Redesigning a minibinder against a bacterial hydrogenase maturation protease

The target was a bacterial hydrogenase maturation protease, a type of enzyme that trims the large subunit of a hydrogenase during assembly. Its binding site was a largely nonpolar stretch of helix surface with neighbouring loops, which a 67-residue minibinder approached mainly through two helices.

Target sequence: MSPPTPTLVIGIGHEWRGDDAAALLVARHLREQDCPQVLVREMSGNAADLLNTWQEAAAVMVVDAIHGPAAPGTIYRFDAQSEPLPADLFPACSTHAWGVAEAVALGRILQCLPPTLIIYGIVGQNFGLGTGLSPPVAPAIPEVAQRILKEIEYLKR

Starting binder sequence: FEKPDPNETPEERAARLERRNKLVRAIMKEVFESSLRRRGLGDPTAEQWAAFDAVQKGREERAARAD

Predicted structure:
Amino acid sequence: MSPPTPTLVIGIGHEWRGDDAAALLVARHLREQDCPQVLVREMSGNAADLLNTWQEAAAVMVVDAIHGPAAPGTIYRFDAQSEPLPADLFPACSTHAWGVAEAVALGRILQCLPPTLIIYGIVGQNFGLGTGLSPPVAPAIPEVAQRILKEIEYLKR
Amino acid sequence: FEKPDPNETPEERAARLERRNKLVRAIMKEVFESSLRRRGLGDPTAEQWAAFDAVQKGREERAARAD
């Protein structure tokens, strides 16, 4: 009997842009747990790379820092197969490039979205170059990692 | 991408954004076409182009507001 196929977890961010590092830290948190059912990637999040990468797995979880009216550190979960992402919450790698929301939209047009594609958004506070992780965002990192592990356990059923 | 001059005029801003939009559109057009090609699905249909154009237009509008 073949082992179950691992879930691909993609942390999207930029290490030196404040809270835009949050999802990279989630990915590293999961990698440190050395879970055989989890494959971890860190990416800048441009749409071309996402479209190519997430074809590797049937189940994909993406983590990204988002903007929004909610308090910093708030965690959102979106099922990309069920509904379009609220694009205004998802910054690209920069304001000039296609990012996560556009990758999902393009994957839907191309009919190439993974069968399970879940996006976790962490509301950030400060995205400035050279700033560190904001205090209200820090607790979200282990919390998102734990939600992902629970979701992966559910998928094994 | 080009960074704005602190003394940028509205006309200079519009031109900078248009150059950026053209570059991004060209890159993403190639991504769209090559994705179909790699999967053996041929050229994009008119409906797929209309959907692509809608995504690009929405992105251009969001990028302009964030600028």

The site included the target's Ala48, Leu51, Leu106, Ile109 and Leu110 in helices, His96 and Trp98 in a loop, and the acidic Asp88 and Glu102. All structures and binding outcomes here were estimated by computation, and none was measured. Each mutant was built from and compared with the working design, the best sequence up to that point. Changes always refer to binder residues.

The first mutant changed Val31 to Lys in the first helix and was predicted to bind much more weakly. Valine had rested against the target's Ala48, whereas with lysine the binder could not be placed reliably. A charge probably suited this nonpolar spot poorly, though there were no dependable new contacts to confirm it. Valine stayed.

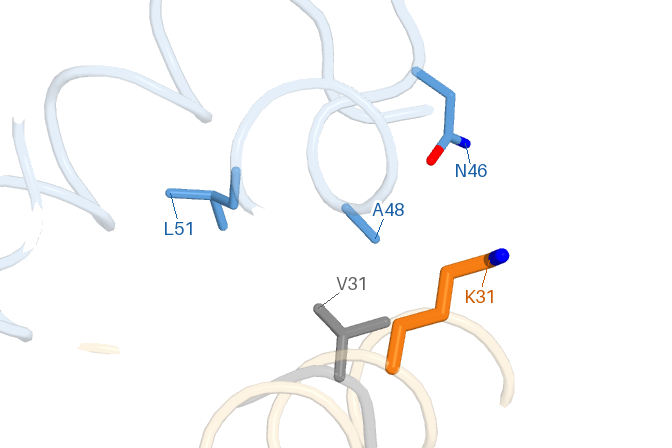
Val31 to Lys near the target's Asn46, Ala48 and Leu51, with the old side chain gray, the new one orange and target residues blue. Each close-up shows one of several predicted models, with close polar atoms joined by dashes; only those that persist from model to model count as bonds in the text.

Ile27 to Tyr and Ser35 to Ile, made together in the first helix, had a positive predicted effect. Ile27 had made no consistent contact, but tyrosine reached the target's Ala48. Ser35 had only grazed Leu110, while isoleucine settled against Leu51 and Leu110. The extra nonpolar contact plausibly outweighed the loss of a hydrogen bond from binder Arg39 to the Leu110 backbone. Neither change could be credited alone, and both entered the working design.

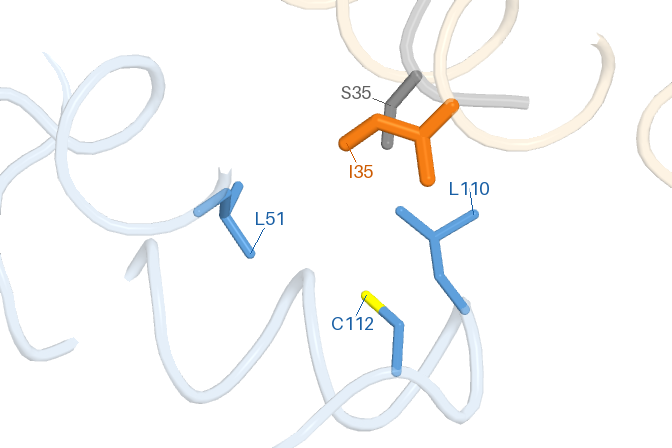
Ser35 to Ile beside the target's Leu51, Leu110 and Cys112.

Val31 to Lys, tried again on this new background, was predicted to bind more weakly. This time lysine lay against the target's Ala48, just as valine had. Keeping a contact was evidently not enough, perhaps because alanine offered nothing to compensate a partly buried charge. Valine was retained.

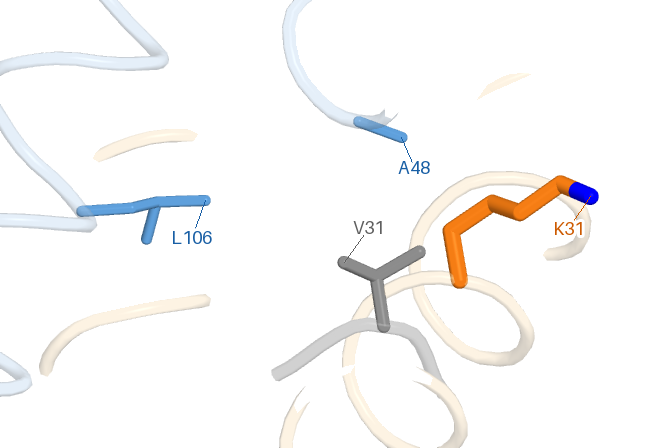
Val31 to Lys with the target's Ala48 and Leu106.

Changing Phe32 to Ile in the first helix had a negative predicted effect. Phenylalanine had touched the target's Leu106, Ile109 and Leu110. Isoleucine kept the leucines but lost Ile109, although binder Gln48 gained a hydrogen bond to that residue's backbone. The short, branched side chain may have fitted the patch poorly, and it was not kept.

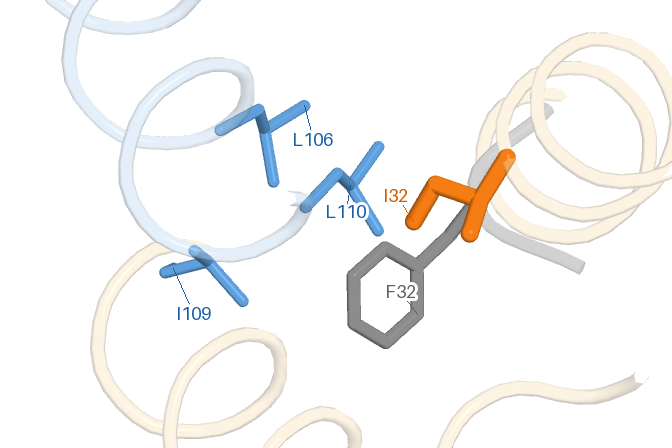
Phe32 to Ile among the target's Leu106, Ile109 and Leu110.

A mutant combining Arg38 to Asp in the first helix with Phe52 to Arg in the second was predicted to bind more weakly. Arg38 had brushed the target's Asn52 and Gln55, and aspartate made no lasting contact. Phe52 had leaned on Trp98, whereas arginine only skimmed Trp98, Leu106 and Ile109. Binder Gln48 again gained its bond to the Ile109 backbone. Replacing an aromatic ring with a charge in nonpolar surroundings was a plausible cost, but the changes were not separated, and both were dropped.

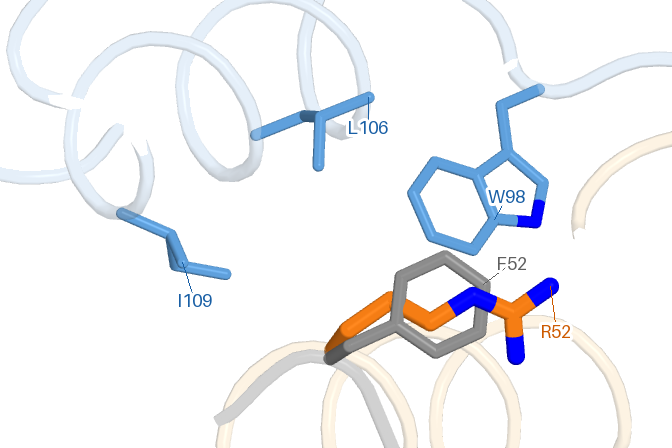
Phe52 to Arg facing the target's Trp98, Leu106 and Ile109.

With Phe32 to Met, the binder was predicted to bind much more tightly. Methionine touched the target's Leu106 and Leu110 and gave up Ile109. Elsewhere in the binder, Gln48 and Arg59 gained hydrogen bonds to the backbones of Ile109 and His96 respectively, and Gln56 stopped packing against Trp98. Isoleucine had touched the same leucines and also brought the Gln48 bond, so those contacts did not explain the difference. Perhaps the flexible, unbranched methionine fitted where a ring or a branch sat awkwardly. Met32 joined the working design.

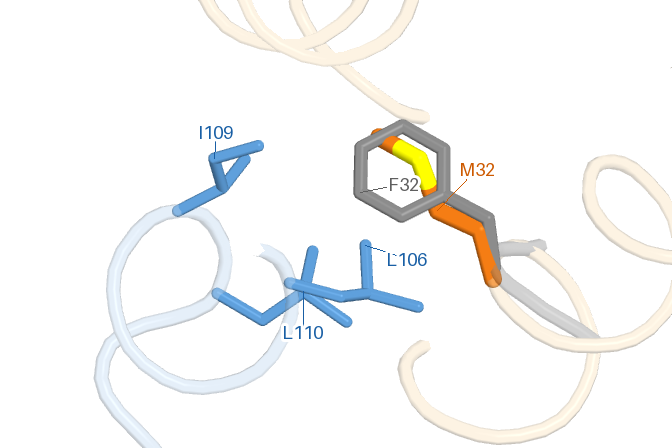
Phe32 to Met among the target's Leu106, Ile109 and Leu110.

The predicted effect of Phe52 to Gly was strongly negative. The ring had rested on the target's Trp98, and glycine left only glancing contact with Trp98 and Ile109. A new hydrogen bond from binder Tyr27 to the target's Asn46 did not compensate. Removing the side chain probably left a gap, and glycine also tends to destabilize helices. Phenylalanine remained.

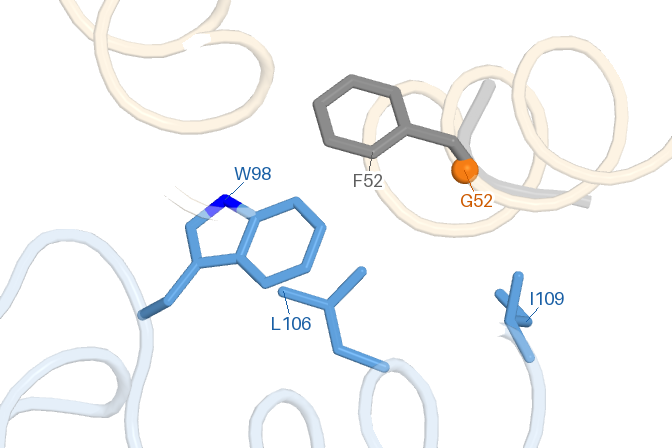
Phe52 to Gly opposite the target's Trp98, Leu106 and Ile109.

Leu41 to Arg, in the loop between the binder's helices, left predicted binding about the same. Leucine had not engaged the target consistently, while arginine formed a hydrogen bond to the Leu110 backbone. An exposed hydrogen bond often gains little because it replaces one to water, which may have applied here. The change was not adopted.

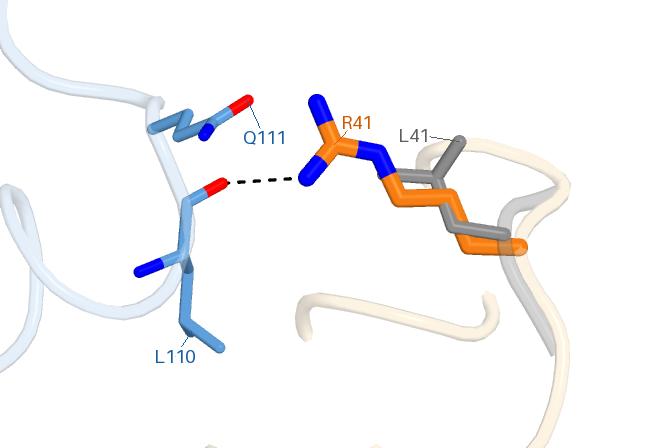
Leu41 to Arg near the target's Leu110 and Gln111.

Changing Phe1 to Met at the binder's amino terminus made no clear difference to predicted binding. Phenylalanine had touched the target's His96, methionine found no regular partner, and binder Arg59 lost its bond to the His96 backbone. These contacts appeared dispensable, and the working design stayed as it was.

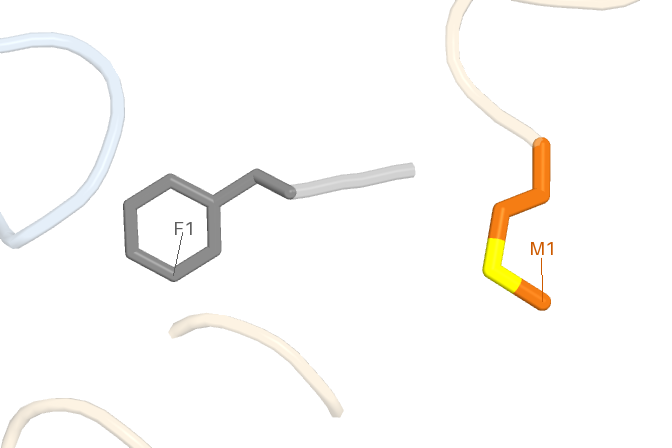
Phe1 to Met, with the old binder laid onto the new pose and no target residue close enough to draw.

The mutant with Met28 to Ser in the first helix was predicted to bind far more weakly. Both side chains touched the target's Trp98, and binder Phe1 even gained contact with Thr95, so the list of partners did not explain the loss. Small, polar serine presumably covered much less of the tryptophan ring than methionine had. Met28 was kept.

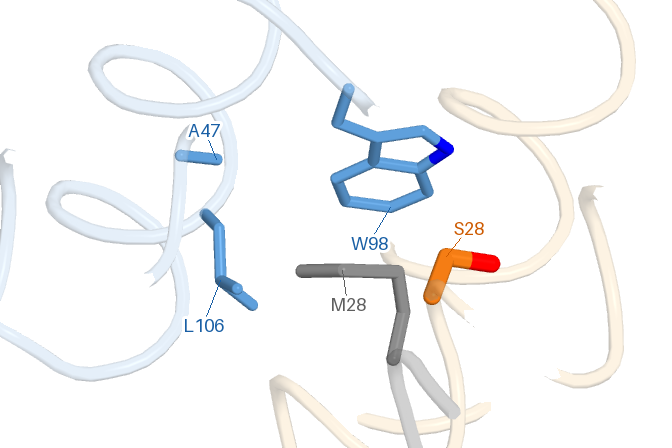
Met28 to Ser with the target's Ala47, Trp98 and Leu106.

Arg59 to Trp in the second helix had a positive predicted effect. Arginine had lain against the target's His96, Ala97, Trp98 and Glu102, with hydrogen bonds to the backbones of Thr95, His96 and Ala97. Tryptophan preserved that packing but kept only the bond to Ala97. Its broad, rigid ring may have covered the loop well enough to outweigh the lost bonds. Trp59 was carried forward.

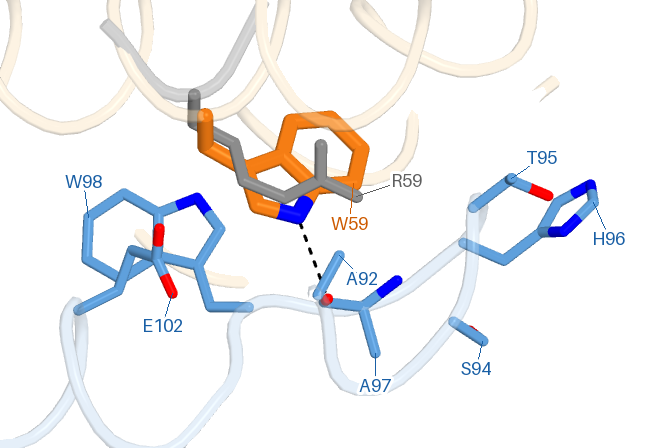
Arg59 to Trp beside the target's Thr95, His96, Ala97, Trp98 and Glu102.

Pairing Phe1 to Tyr with Arg62 to His, in the second helix, left predicted binding essentially unchanged. Phe1 had by then lost regular contact with the target, and tyrosine reached His96. Arg62 had touched Ala87, hydrogen-bonded to the Ala87 and Phe90 backbones, and formed a salt bridge with Glu102. Histidine merely brushed Ala87 and Pro91. A gain could have masked a loss, or both changes could have been neutral. Neither was kept.

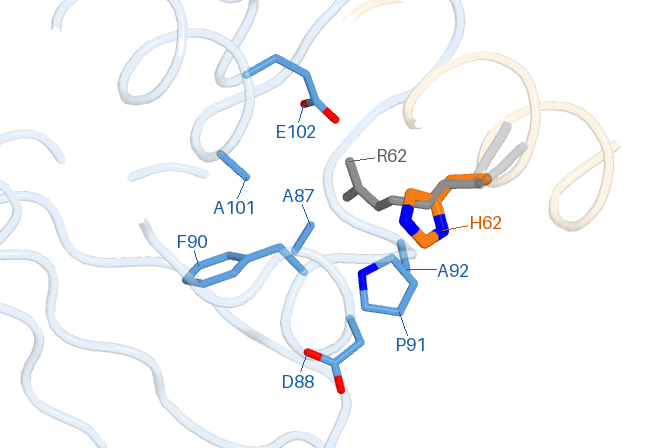
Arg62 to His near the target's Ala87, Phe90, Pro91 and Glu102.

Arg62 to His on its own was also predicted to bind about as tightly as the working design. Histidine lay against the target's Asp88, and arginine's hydrogen bonds and salt bridge were again absent. No help from Tyr1 was therefore needed, which suggested that this polar network added little overall. Arginine stayed.

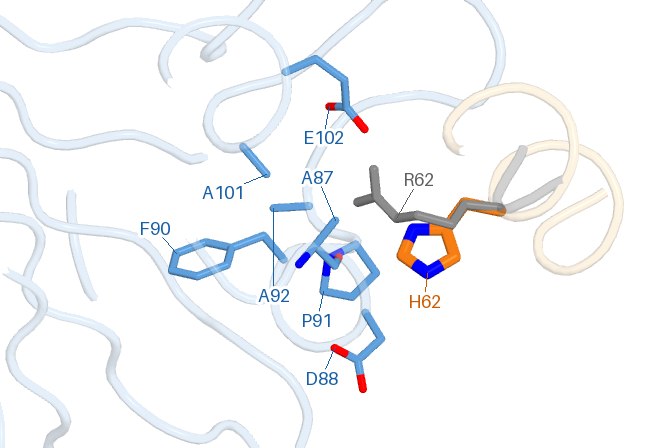
Arg62 to His near the target's Ala87, Asp88, Phe90 and Glu102.

For Gln48 to Trp in the second helix, the predicted effect was negative. Glutamine had both touched the target's Ile109 and hydrogen-bonded to its backbone. Tryptophan contacted Ile109 and Leu110 but lost the bond. The added bulk apparently did not make up for a well-placed amide, so glutamine was retained.

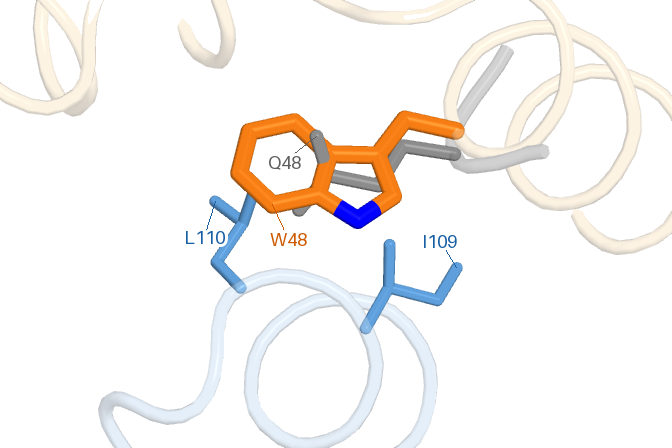
Gln48 to Trp against the target's Ile109 and Leu110.

Met32 to Leu together with Arg39 to Val, both in the first helix, was predicted to bind more weakly. Leucine touched the target's Leu106 and Leu110 as methionine had, while valine lost arginine's contact with Cys112. A poorer fit for a branched residue at position 32 would have agreed with the isoleucine result, but the loss of Arg39 could equally have been responsible. Both changes were discarded.

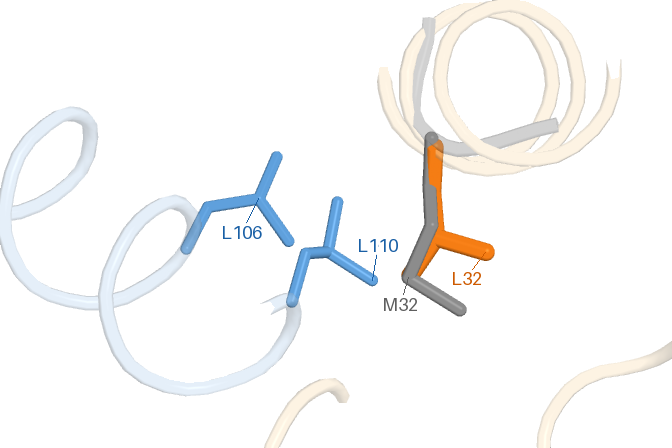
Met32 to Leu with the target's Leu106 and Leu110.

Arg20 to Lys in the first helix had a neutral predicted effect. Arginine had rested against the target's His96. Lysine kept that contact and added packing and a backbone hydrogen bond with Thr95, while binder Arg38 lost its hydrogen bond to the target's Gln55. Either long, basic side chain seemed acceptable, and the working design kept arginine.

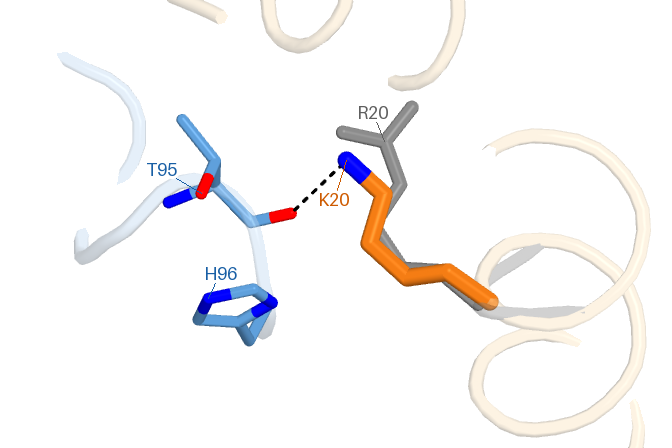
Arg20 to Lys beside the target's Thr95 and His96.

Predicted binding held about level when Val55 was changed to Ile in the second helix. Valine had touched the target's Trp98, Glu102 and Ala105, and isoleucine extended this to Leu106 and Ile109. There seemed to be room for the extra carbon but no clear reward for it, so valine stayed.

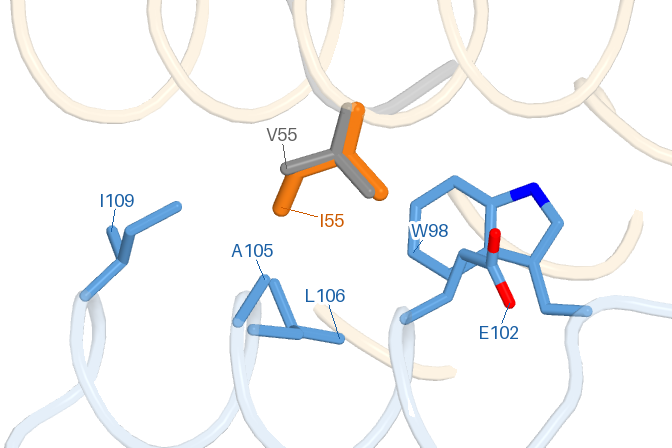
Val55 to Ile among the target's Trp98, Glu102, Ala105, Leu106 and Ile109.

Ile35 to Met with Ala66 to Ile produced no appreciable shift in predicted binding. Methionine touched the target's Leu51 and Leu110 just as isoleucine had. Near the end of the second helix, Ile66 reached Thr95, where alanine had made no consistent contact. The pair appeared to be tolerated, but neither change was adopted.

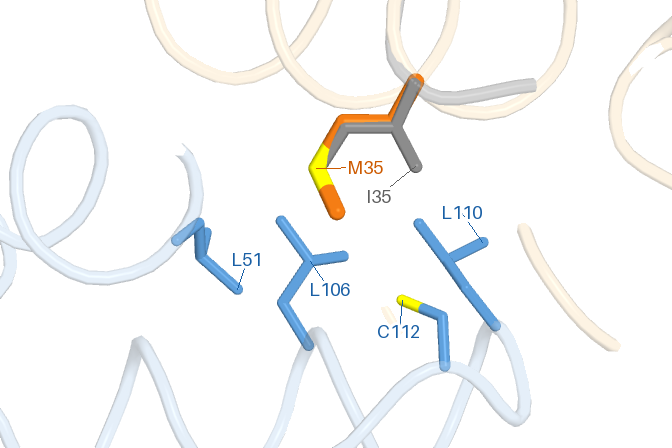
Ile35 to Met with the target's Leu51, Leu106, Leu110 and Cys112.

The best design overall carried Ile27 to Tyr, Phe32 to Met, Ser35 to Ile and Arg59 to Trp. It was predicted to bind much more tightly than the starting binder, and its interface was modelled with confidence.

Final binder sequence: FEKPDPNETPEERAARLERRNKLVRAYMKEVMESILRRRGLGDPTAEQWAAFDAVQKGWEERAARAD

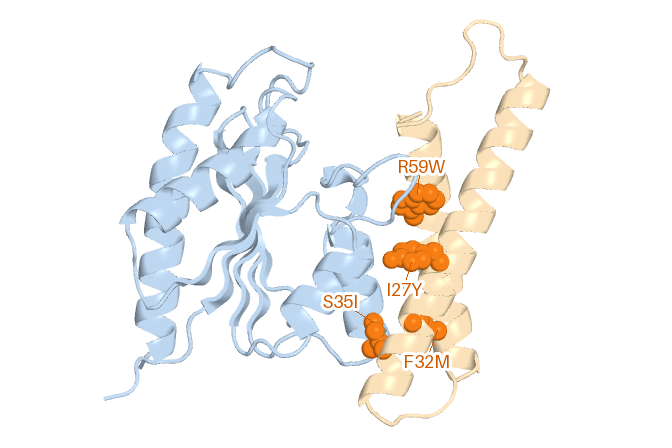
The final complex, with the target pale blue, the binder pale orange and side chains that differ from the start as orange spheres.

The predictions favored well-fitted nonpolar side chains over two neighbouring parts of this target. Around the target's Trp98, they favored long, nonpolar Met28, aromatic Phe52 and broad Trp59 on the binder, with valine or isoleucine at position 55. Across the target's Ala48, Leu51, Leu106 and Leu110, they favored small, uncharged Val31, flexible Met32, and Tyr27 paired with Ile35, although methionine also appeared to serve at position 35. The polar contact with the clearest support was the bond from binder Gln48 to the target's Ile109 backbone, whereas the changes tried at binder positions 1, 20, 41 and 62 mattered little.

The changes to avoid, by these predictions, were lysine at binder position 31, shrinking Met28 or Phe52, isoleucine at 32 and tryptophan at 48. Arginine at 52 and leucine at 32 were also suspect, though each was tested only alongside another change. Extra contacts alone did not reliably improve predicted binding, and the shape and chemistry of the side chain making them appeared to matter more.